The target was a carrier domain-containing protein from Bacillota, or possibly one domain of it: MTDVKDFVYETVAKAFGIPVAKVNDQLNLLADLDAKSTNYFPIINDIDDEYDLDLQYQEFRTRCTTVGDIIKLVEEEI

The starting binder was an antibody Fv: VH: EVKLQESGPSLVKPSQTLSLTCSVTGDTRKVRRVSWIRQFPGNRLEYMGFVSYRGTTYYNPSLKSRISITRDTSKNQYYLDLNSVTTEDTAVYYCANRRVHYWGQGTTVTVSS VL: DIELTQSPATLSVTPGNSVSISCRASQSNTDGDIYLKFFWYQQKSHESPRLLIKYGRELFSGIPSRFSGSGSGTDFTLSINSVETEDLAVYFCQQSFEKLRTFGGGTKLEIK

A model of the two together, with the target as the first chain:
């Protein structure tokens, strides 16, 4: 029942330790949040578990520059 | 809670097509991809492939010319067709969600003349 | 194809003792990360497999804490502390480093 946008926002907020209110579609994972593999994998695993997916790390990195890109990827896969 | 259940014939003759159904009940929204896995005599497990809710498929290259995995989302059913079977296809066939958190009980298929 | 080599093929253990089961992958995950798509399953006689450990080391919900997973790269271990009689089963490792999942050959745990 969880909306994809809402879930992705919460997962990103949790992975980076920031309030969900500071998350938006344009937020850049590397440039704005200084994402490391230790941030990416919790996001990937939470999404995989919630939506029954099997996202590969390298593909995720290539396709997902912003939070909006994550939402788009998940919506295409479900 | 999600439940998966395999059904289909238990005996298939060589050269025929093996056709199985996986029925999904319970919290069906938690199943977005269904995988088929088989277990040969002697316990060896082989991943056969999956189909997603949207109809995207992936097939084990060793089976690619013989396998088709499809679904009917209105019935929450997923299907395996394996063409041109031989005795080497004798196995227990399982369906599972793509993450293989939930497995069906399995159905034994014997290929024999 | 990524081959998984499990060892040993058979273990025999007295209840209360601990065991370890090894699984070696023919190729490493190219990501090189501890959050690997590597899984352990238990299969009891006449049952389907059930998930024990996900992502190499994360205990699946409802699984007793005497089970644990470790490893990285190509070498992975399932440990069972203080084995109980209910642990009689065959154990399989499984990798999802690529779309083609593969399984180890299994380790039969026997209880003395």
């Amino acid at each position: 029942m969880t909306d994809v946008k809402d879930f992705v926002y919460e997962t990103v907020a949790k992975a980076f330790g920031i309030p969900v209110a500071k998350v938006n579609d344009q937020l850049n994972l590397l440039a704005d949040l200084d994402a490391k593999s230790t941030n990416y994998f919790p996001i990937i695993n939470d999404i995989d578990d919630e939506y029954d997916l099997d996202l590969q790390y390298q593909e995720f990195r290539t396709r997902c520059t912003t939070v909006g890109d994550i939402i788009k990827l998940v919506e295409e896969e479900i | 809670e999600v439940k998966l259940q395999e059904s289909g014939p238990s005996l298939v003759k060589p050269s025929q097509t093996l056709s199985l159904t996986c029925s999904v009940t319970g919290d069906t929204r938690k199943v977005r991809r269904v995988s088929w896995i088989r277990q040969f005599p002697g316990n060896r497990l082989e991943y056969m492939g999956f189909v997603s809710y949207r109809g995207t498929t992936y097939y084990n290259p060793s089976l690619k010319s013989r396998i088709s995995i499809t679904r009917d989302t209105s019935k929450n059913q997923y299907y395996l067709d394996l063409n041109s079977v031989t005795t080497e296809d004798t196995a227990v066939y399982y369906c599972a969600n793509r993450r293989v958190h939930y497995w069906g009980q399995g159905t034994t298929v014997t290929v024999s003349s | 194809d990524i081959e998984l080599t499990q060892s040993p093929a058979t273990l025999s253990v007295t209840p209360g003792n601990s065991v370890s089961i090894s699984c070696r992958a023919s190729q490493s995950n190219t990501d090189g990360d501890i959050y690997l798509k590597f899984f352990w399953y238990q299969q009891k006689s006449h049952e389907s497999p059930r998930l024990l450990i996900k992502y190499g080391r994360e205990l699946f919900s409802g699984i007793p804490s005497r089970f644990s997973g470790s490893g990285s790269g190509t070498d992975f271990t399932l440990s069972i502390n203080s084995v109980e009689t209910e642990d009689l089963a065959v154990y399989f490792c499984q990798q999802s480093f690529e779309k083609l999942r593969t399984f180890g050959g299994g380790t039969k745990l026997e209880i003395k």

The site ran across the target's helical Phe41, Asn45, Asp48 and Asp49 and an adjoining loop containing Asp52, Leu53 and Asp54, with Tyr57 and the C-terminus at its margins. Binder residues are marked HC (heavy chain) or LC (light chain) and numbered sequentially along each chain; unmarked residues belong to the target. All structures and outcomes here are predictions from a structural model, plausible but untested by experiment.

The first variant combined LC Asp31→Val, LC Asp33→Gly and LC Tyr35→Asp, and the modelled interface was essentially unchanged. In CDR-L1, LC Asp31 had rested against Tyr57 and LC Tyr35 against Phe41. The valine only grazed the target, while the glycine and new aspartate made no lasting contact, suggesting that the original packing contributed little. The starting design remained the incumbent.

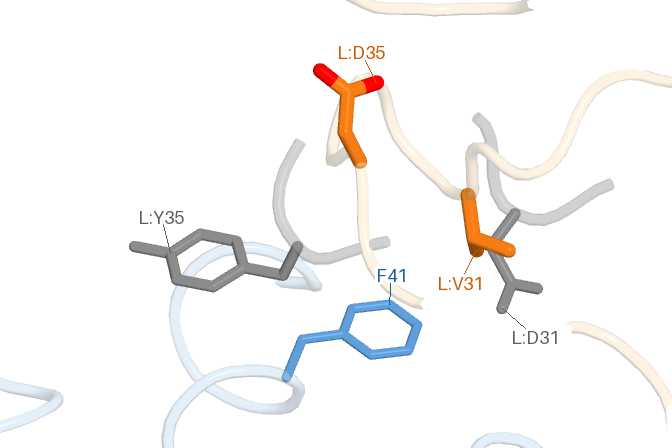
LC Asp31→Val and LC Tyr35→Asp near Phe41, with the old binder overlaid on the new pose, old side chains in gray, new ones in orange and target residues in blue. These views use one predicted model apiece and draw its polar contacts as dashes; only those that persist from model to model count as bonds in the text.

HC Arg54→Val, HC Asn97→Lys and LC Asp33→Leu together left predicted binding about level. The valine gave up the arginine's hydrogen bond to the Glu76 backbone and its packing on Ile78, and the lysine touched Asp52 without the asparagine's hydrogen bond. LC Lys37 also lost its hold on Asp54 and Leu55. New packing of the leucine on Phe41 may have offset these losses.

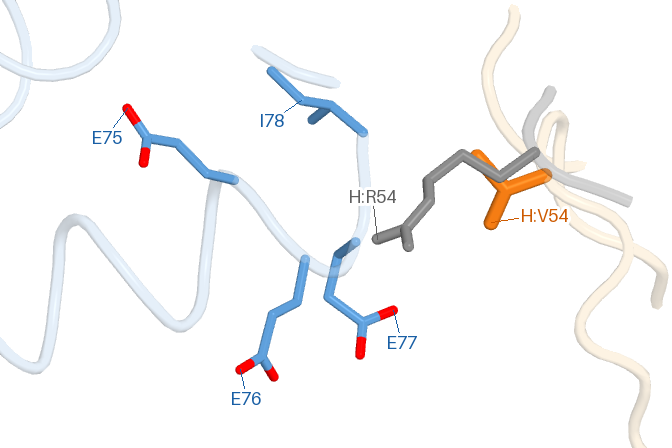
HC Arg54→Val beside Glu76, Glu77 and Ile78.

The calculation was indifferent to HC Arg32→Gly, HC Asn97→Gly and HC Arg99→Asn. In CDR-H3, HC Arg99 had formed salt bridges with Asp48 and Asp49, which a short, neutral asparagine could not reproduce, and HC Gly97 lost contact with Asp52. HC Arg33 and HC Arg98 exchanged salt bridges for hydrogen bonds to the target backbone. The contacts do not explain why so much loss was tolerated.

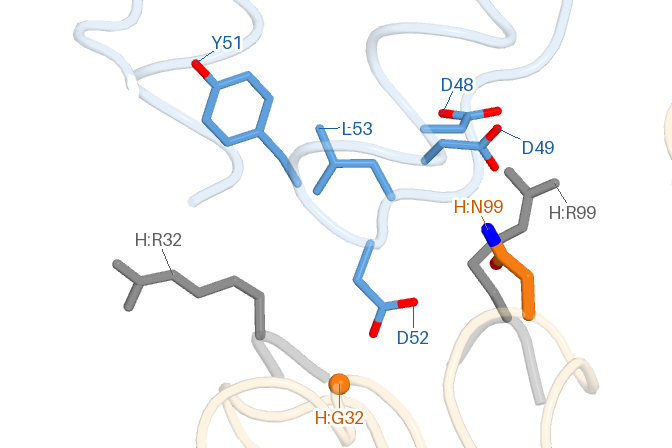
HC Arg99→Asn and HC Arg32→Gly near Asp48, Asp49 and Asp52.

Pairing HC Arg32→Lys with LC Lys54→Tyr had no clear predicted effect. Either residue at HC 32 merely brushed Asp52. The framework tyrosine surrendered a salt bridge to Asp49, and LC Tyr55 lost its hydrogen bond there. A new hydrogen bond from LC Ser96 to Asp54 and packing of HC Tyr53 on Ile78 perhaps compensated.

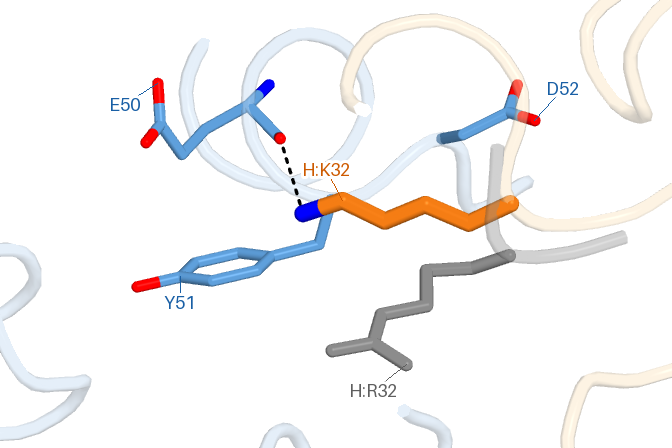
HC Arg32→Lys beside Glu50, Tyr51 and Asp52.

With HC Asn97→Thr, LC Tyr35→Trp and LC Phe97→Trp, the modelled interface neither improved nor deteriorated. Threonine, another small polar residue, preserved the hydrogen bond to Asp52. The larger rings added no packing: LC Trp35 lost touch with Phe41, and LC Trp97 only skimmed Gln56, as the phenylalanine had.

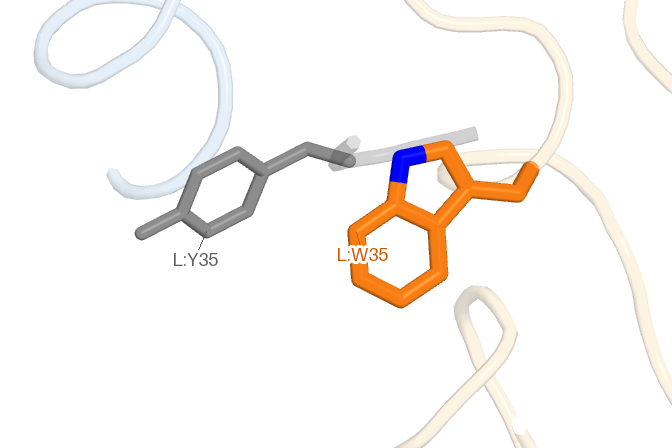
LC Tyr35→Trp, with the old binder overlaid on the new pose and no target residue near enough to draw.

HC Arg98→His, LC Asp33→Glu and LC Phe97→Tyr were predicted to leave the complex about as stable. Histidine lacked the arginine's salt bridge to Asp54, but still lay against Asp52, Leu53 and Asp54 and hydrogen-bonded to Asp52 through its backbone. Covering this loop may have mattered as much as charge. Neither LC mutation made a firm contact.

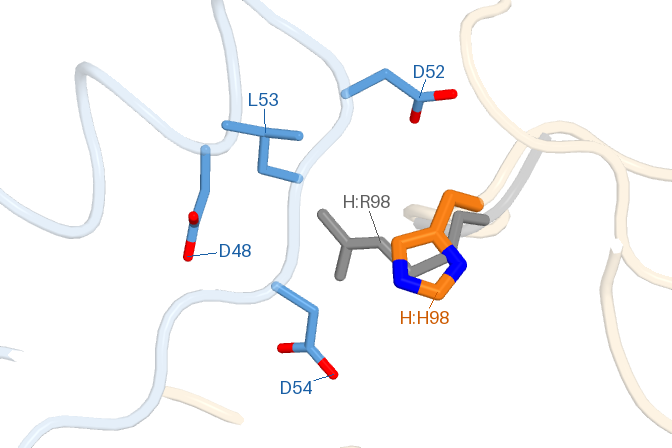
HC Arg98→His against Asp52, Leu53 and Asp54.

A variant carrying HC Arg29→Leu, HC Arg98→Tyr and HC Arg99→Tyr came out level with the incumbent in the calculation. The pose shifted, the leucine settled on Tyr51, and both tyrosines hydrogen-bonded to Asp54. Hydroxyl groups are good partners for a carboxylate, and these apparently stood in for the salt bridges of the CDR-H3 arginines.

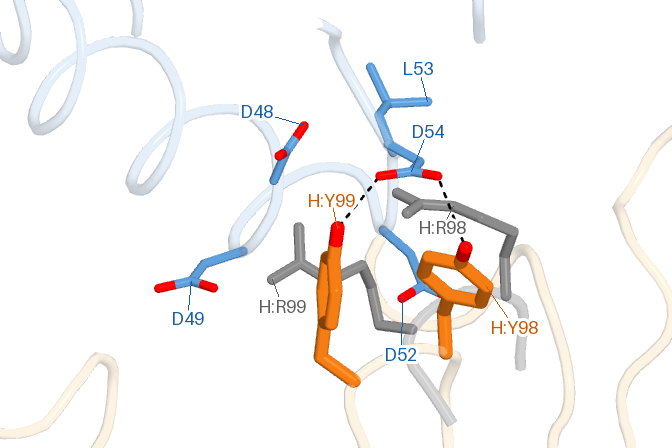
HC Arg98→Tyr and HC Arg99→Tyr near Asp48, Asp52 and Asp54.

HC Arg29→Ser with HC Arg54→Ser made little difference to predicted binding. Neither serine reached the target, so a light touch on Met1 and the contacts with Glu76 and Ile78 disappeared, while HC Arg99 gained a salt bridge to Asp52. As with valine at HC 54, the C-terminal contacts appeared dispensable.

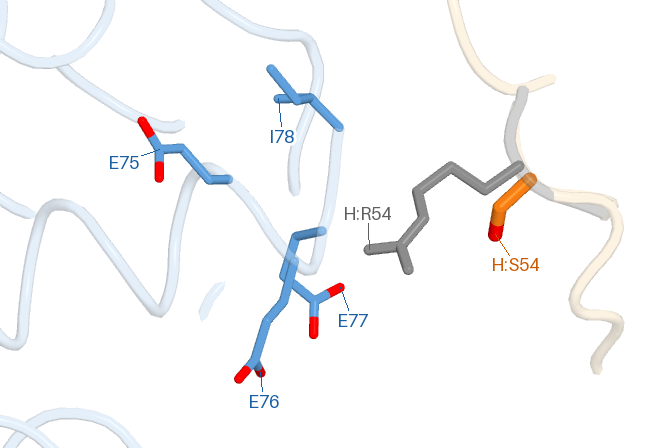
HC Arg54→Ser beside Glu76, Glu77 and Ile78.

HC Arg99→Lys and LC Lys37→Arg were together predicted to strengthen binding, and this variant became the incumbent. In CDR-L1, LC Lys37 had bridged Asp48 and Asp54 and hydrogen-bonded to the Leu55 backbone. Arginine kept all of this, and also packed on Phe41 and hydrogen-bonded to Asn45. Its broad guanidinium group can serve several acceptors at once, which plausibly suited this spot between helix and loop. HC Lys99 gave up the old salt bridges and engaged the Asp49 backbone, while LC Lys99 gained a backbone hydrogen bond to Gln56. Neither mutation was tested alone.

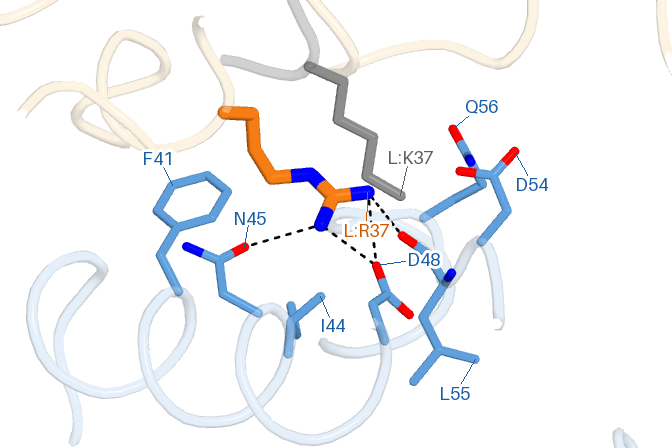
LC Lys37→Arg among Phe41, Asn45, Asp48, Asp54 and Leu55.

On this background, LC Asp31→Tyr and LC Leu36→Phe left the modelled interface about as it was. The phenylalanine extended the leucine's packing on Phe41 to Thr38 and Pro42. The tyrosine, however, forfeited a hydrogen bond to Tyr57 and a salt bridge to Arg61 that LC Asp31 made in the incumbent. Gain and loss may have cancelled.

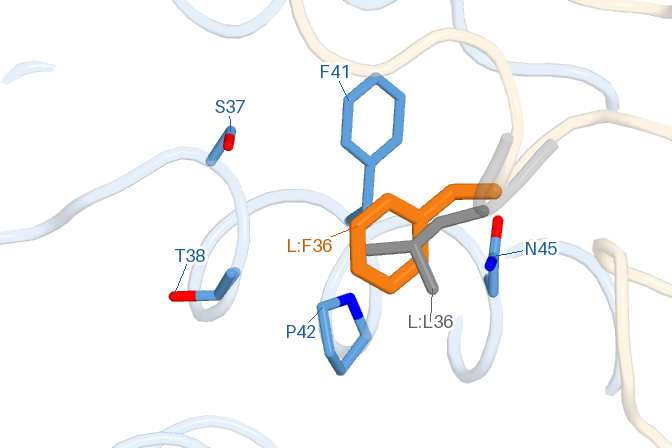
LC Leu36→Phe beside Thr38, Phe41 and Pro42.

The calculation disfavored the combination of HC Arg32→Phe, HC Arg98→Lys and LC Glu98→Asp. The phenylalanine lay against Met1 and Tyr51, losing the packing and backbone hydrogen bond that HC Arg32 now made with Asp52. HC Lys98 kept the salt bridge to Asp54 but no longer packed on it, and LC 98 stayed at the fringe of Gln56. A looser fit along the acidic loop was one possible cause.

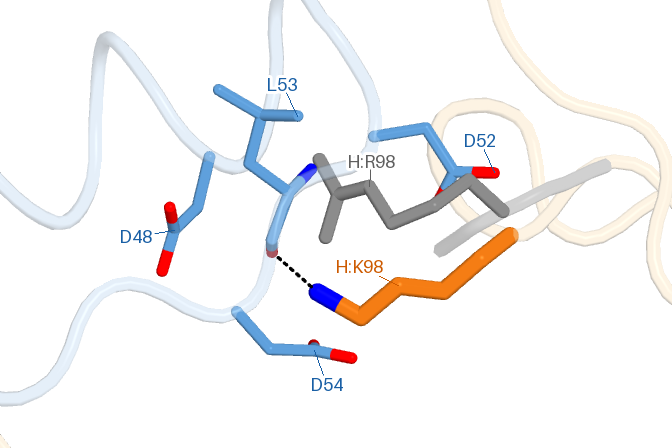
HC Arg98→Lys near Asp52, Leu53 and Asp54, with the old binder overlaid on the new pose.

With HC Arg54→Lys, LC Phe97→Val and LC Arg101→Lys, the modelled interface improved, and the variant replaced the incumbent. HC Lys54 hydrogen-bonded to the backbone of Glu76 in place of Ile78, and LC Lys101 preserved the salt bridge to Asp54. The valine gave up packing on Phe41 and Tyr57, while LC Asn29 gained a backbone hydrogen bond to Gln58. Removing the ring might have let CDR-L1 settle differently, but the contacts single out no one mutation.

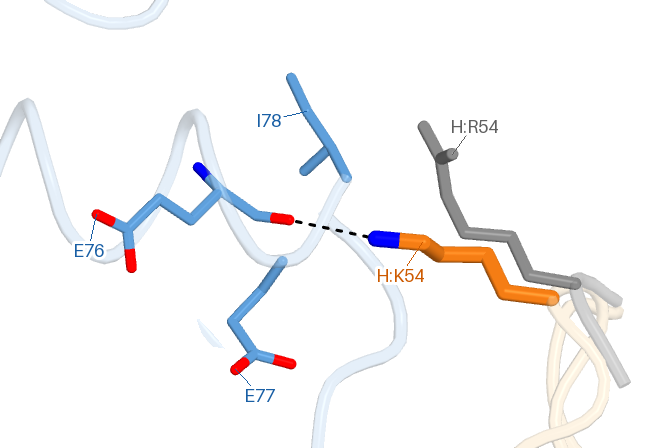
HC Arg54→Lys beside Glu76, Glu77 and Ile78.

HC Thr28→Val, HC Val31→Ala and LC Glu98→Asp were predicted to weaken binding. Before and after, HC 28 had no lasting target contact, HC 31 only grazed Asp52 and LC 98 only grazed Gln56, so the contacts offered no explanation. LC Glu98→Asp had now appeared in two disfavored variants, though never alone.

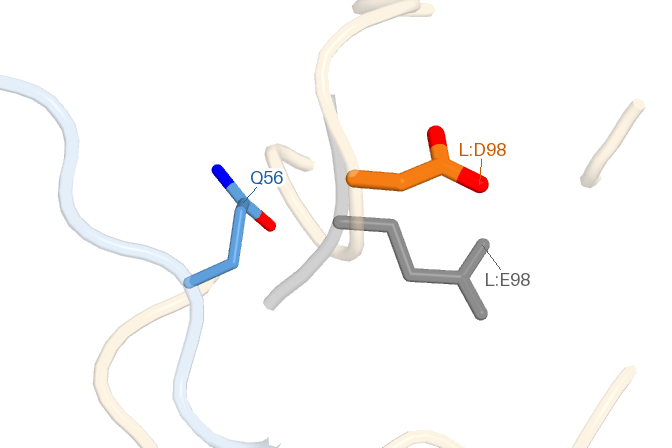
LC Glu98→Asp beside Gln56.

Combining HC Lys99→Arg, LC Asp33→Tyr and LC Arg37→Asn was predicted to destabilize the complex. The short, neutral asparagine lost the salt bridges to Asp48 and Asp54 and the hydrogen bonds to Asn45 and Leu55. The restored HC Arg99 paired with both aspartates, and the tyrosine traded a backbone hydrogen bond to Ser37 for packing on Thr38 and Phe41. Supplying charge from another loop apparently did not replace the wider network of LC Arg37.

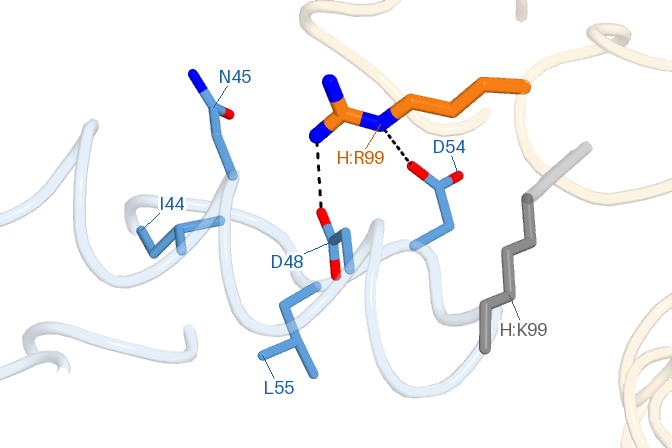
HC Lys99→Arg near Asp48 and Asp54, with the old binder overlaid on the new pose.

The modelled interface deteriorated sharply with HC Arg33→Phe, LC Ile34→Glu and LC Tyr55→Leu. The phenylalanine packed on Asp52, Leu53 and Ile78, but the backbone hydrogen bond to Asp52 was gone. In CDR-L2, leucine lost the tyrosine's packing on Asn45 and Asp49 and its hydrogen bond to Asp49. The glutamate found no partner. The pose shifted, and HC Arg98 lost its bonds to Leu53 and Asp54. Greasy contacts seemed a poor exchange for polar ones, especially with added negative charge near an acidic surface.

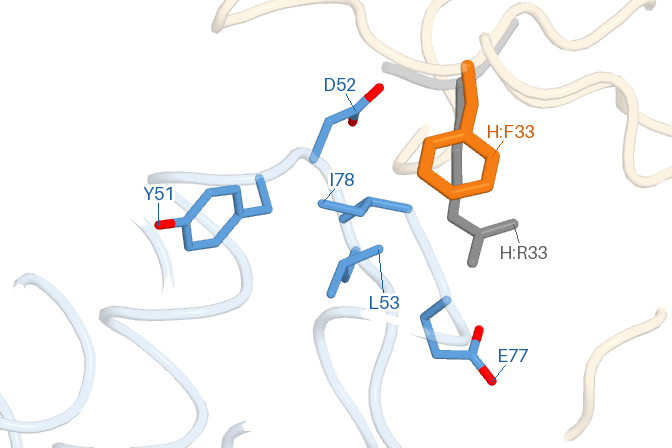
HC Arg33→Phe near Asp52, Leu53 and Ile78, with the old binder overlaid on the new pose.

LC Arg37→Tyr, LC Tyr55→Asp and LC Glu98→Lys were strongly disfavored by the calculation. The tyrosine retained packing on Phe41 but none of the arginine's polar bonds. The aspartate hydrogen-bonded to Asn45 but lost Asp49, which would be expected to repel it, and the lysine made no lasting contact. Removing a positive charge and adding a negative one opposite the acidic helix probably accounted for much of the loss.

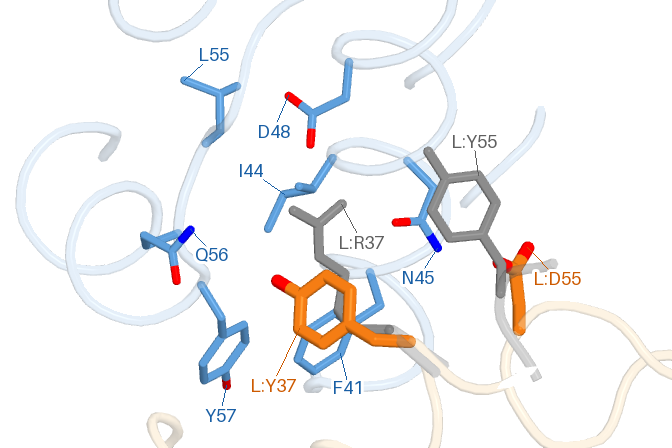
LC Arg37→Tyr and LC Tyr55→Asp near Phe41, Asn45 and Asp48.

The best design overall carried HC Arg54→Lys, HC Arg99→Lys, LC Lys37→Arg, LC Phe97→Val and LC Arg101→Lys. It was predicted to bind far better than the starting design, although confidence in its modelled interface was only moderate.

Its sequence was: VH: EVKLQESGPSLVKPSQTLSLTCSVTGDTRKVRRVSWIRQFPGNRLEYMGFVSYKGTTYYNPSLKSRISITRDTSKNQYYLDLNSVTTEDTAVYYCANRKVHYWGQGTTVTVSS VL: DIELTQSPATLSVTPGNSVSISCRASQSNTDGDIYLRFFWYQQKSHESPRLLIKYGRELFSGIPSRFSGSGSGTDFTLSINSVETEDLAVYFCQQSVEKLKTFGGGTKLEIK

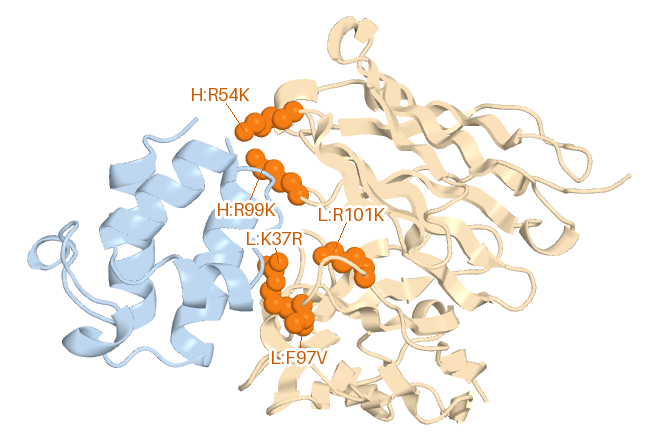
The final complex, with the target in pale blue, the binder in pale orange and the side chains that differ from the start as orange spheres.

The predictions favored a binder that met Asp48, Asp49, Asp52 and Asp54 with well-placed positive charges and hydrogen-bond donors. The clearest candidate for an anchor was arginine at LC 37, which linked Phe41, Asn45, Asp48, Asp54 and the Leu55 backbone. Around it, the favored design placed an aromatic donor at LC 55 against Asn45 and Asp49, a hydrophobic residue at LC 36 against Phe41, and lysines at LC 54 and LC 101 opposite Asp49 and Asp54. HC Arg32, HC Arg33, HC Arg98 and HC Lys99 lined the loop around Asp52, often through backbone hydrogen bonds. On the starting background, HC 54, HC 97 and HC 99 tolerated varied side chains, and HC 98 accepted polar rings.

The calculation disfavored variants that put a neutral residue at LC 37, leucine or aspartate at LC 55, or phenylalanine at HC 32 or HC 33, as well as those that replaced LC Glu98. Because mutations always came in groups, these preferences remain inferences, but added bulk or hydrophobic packing brought no predicted gain where it displaced polar contacts with this acidic site.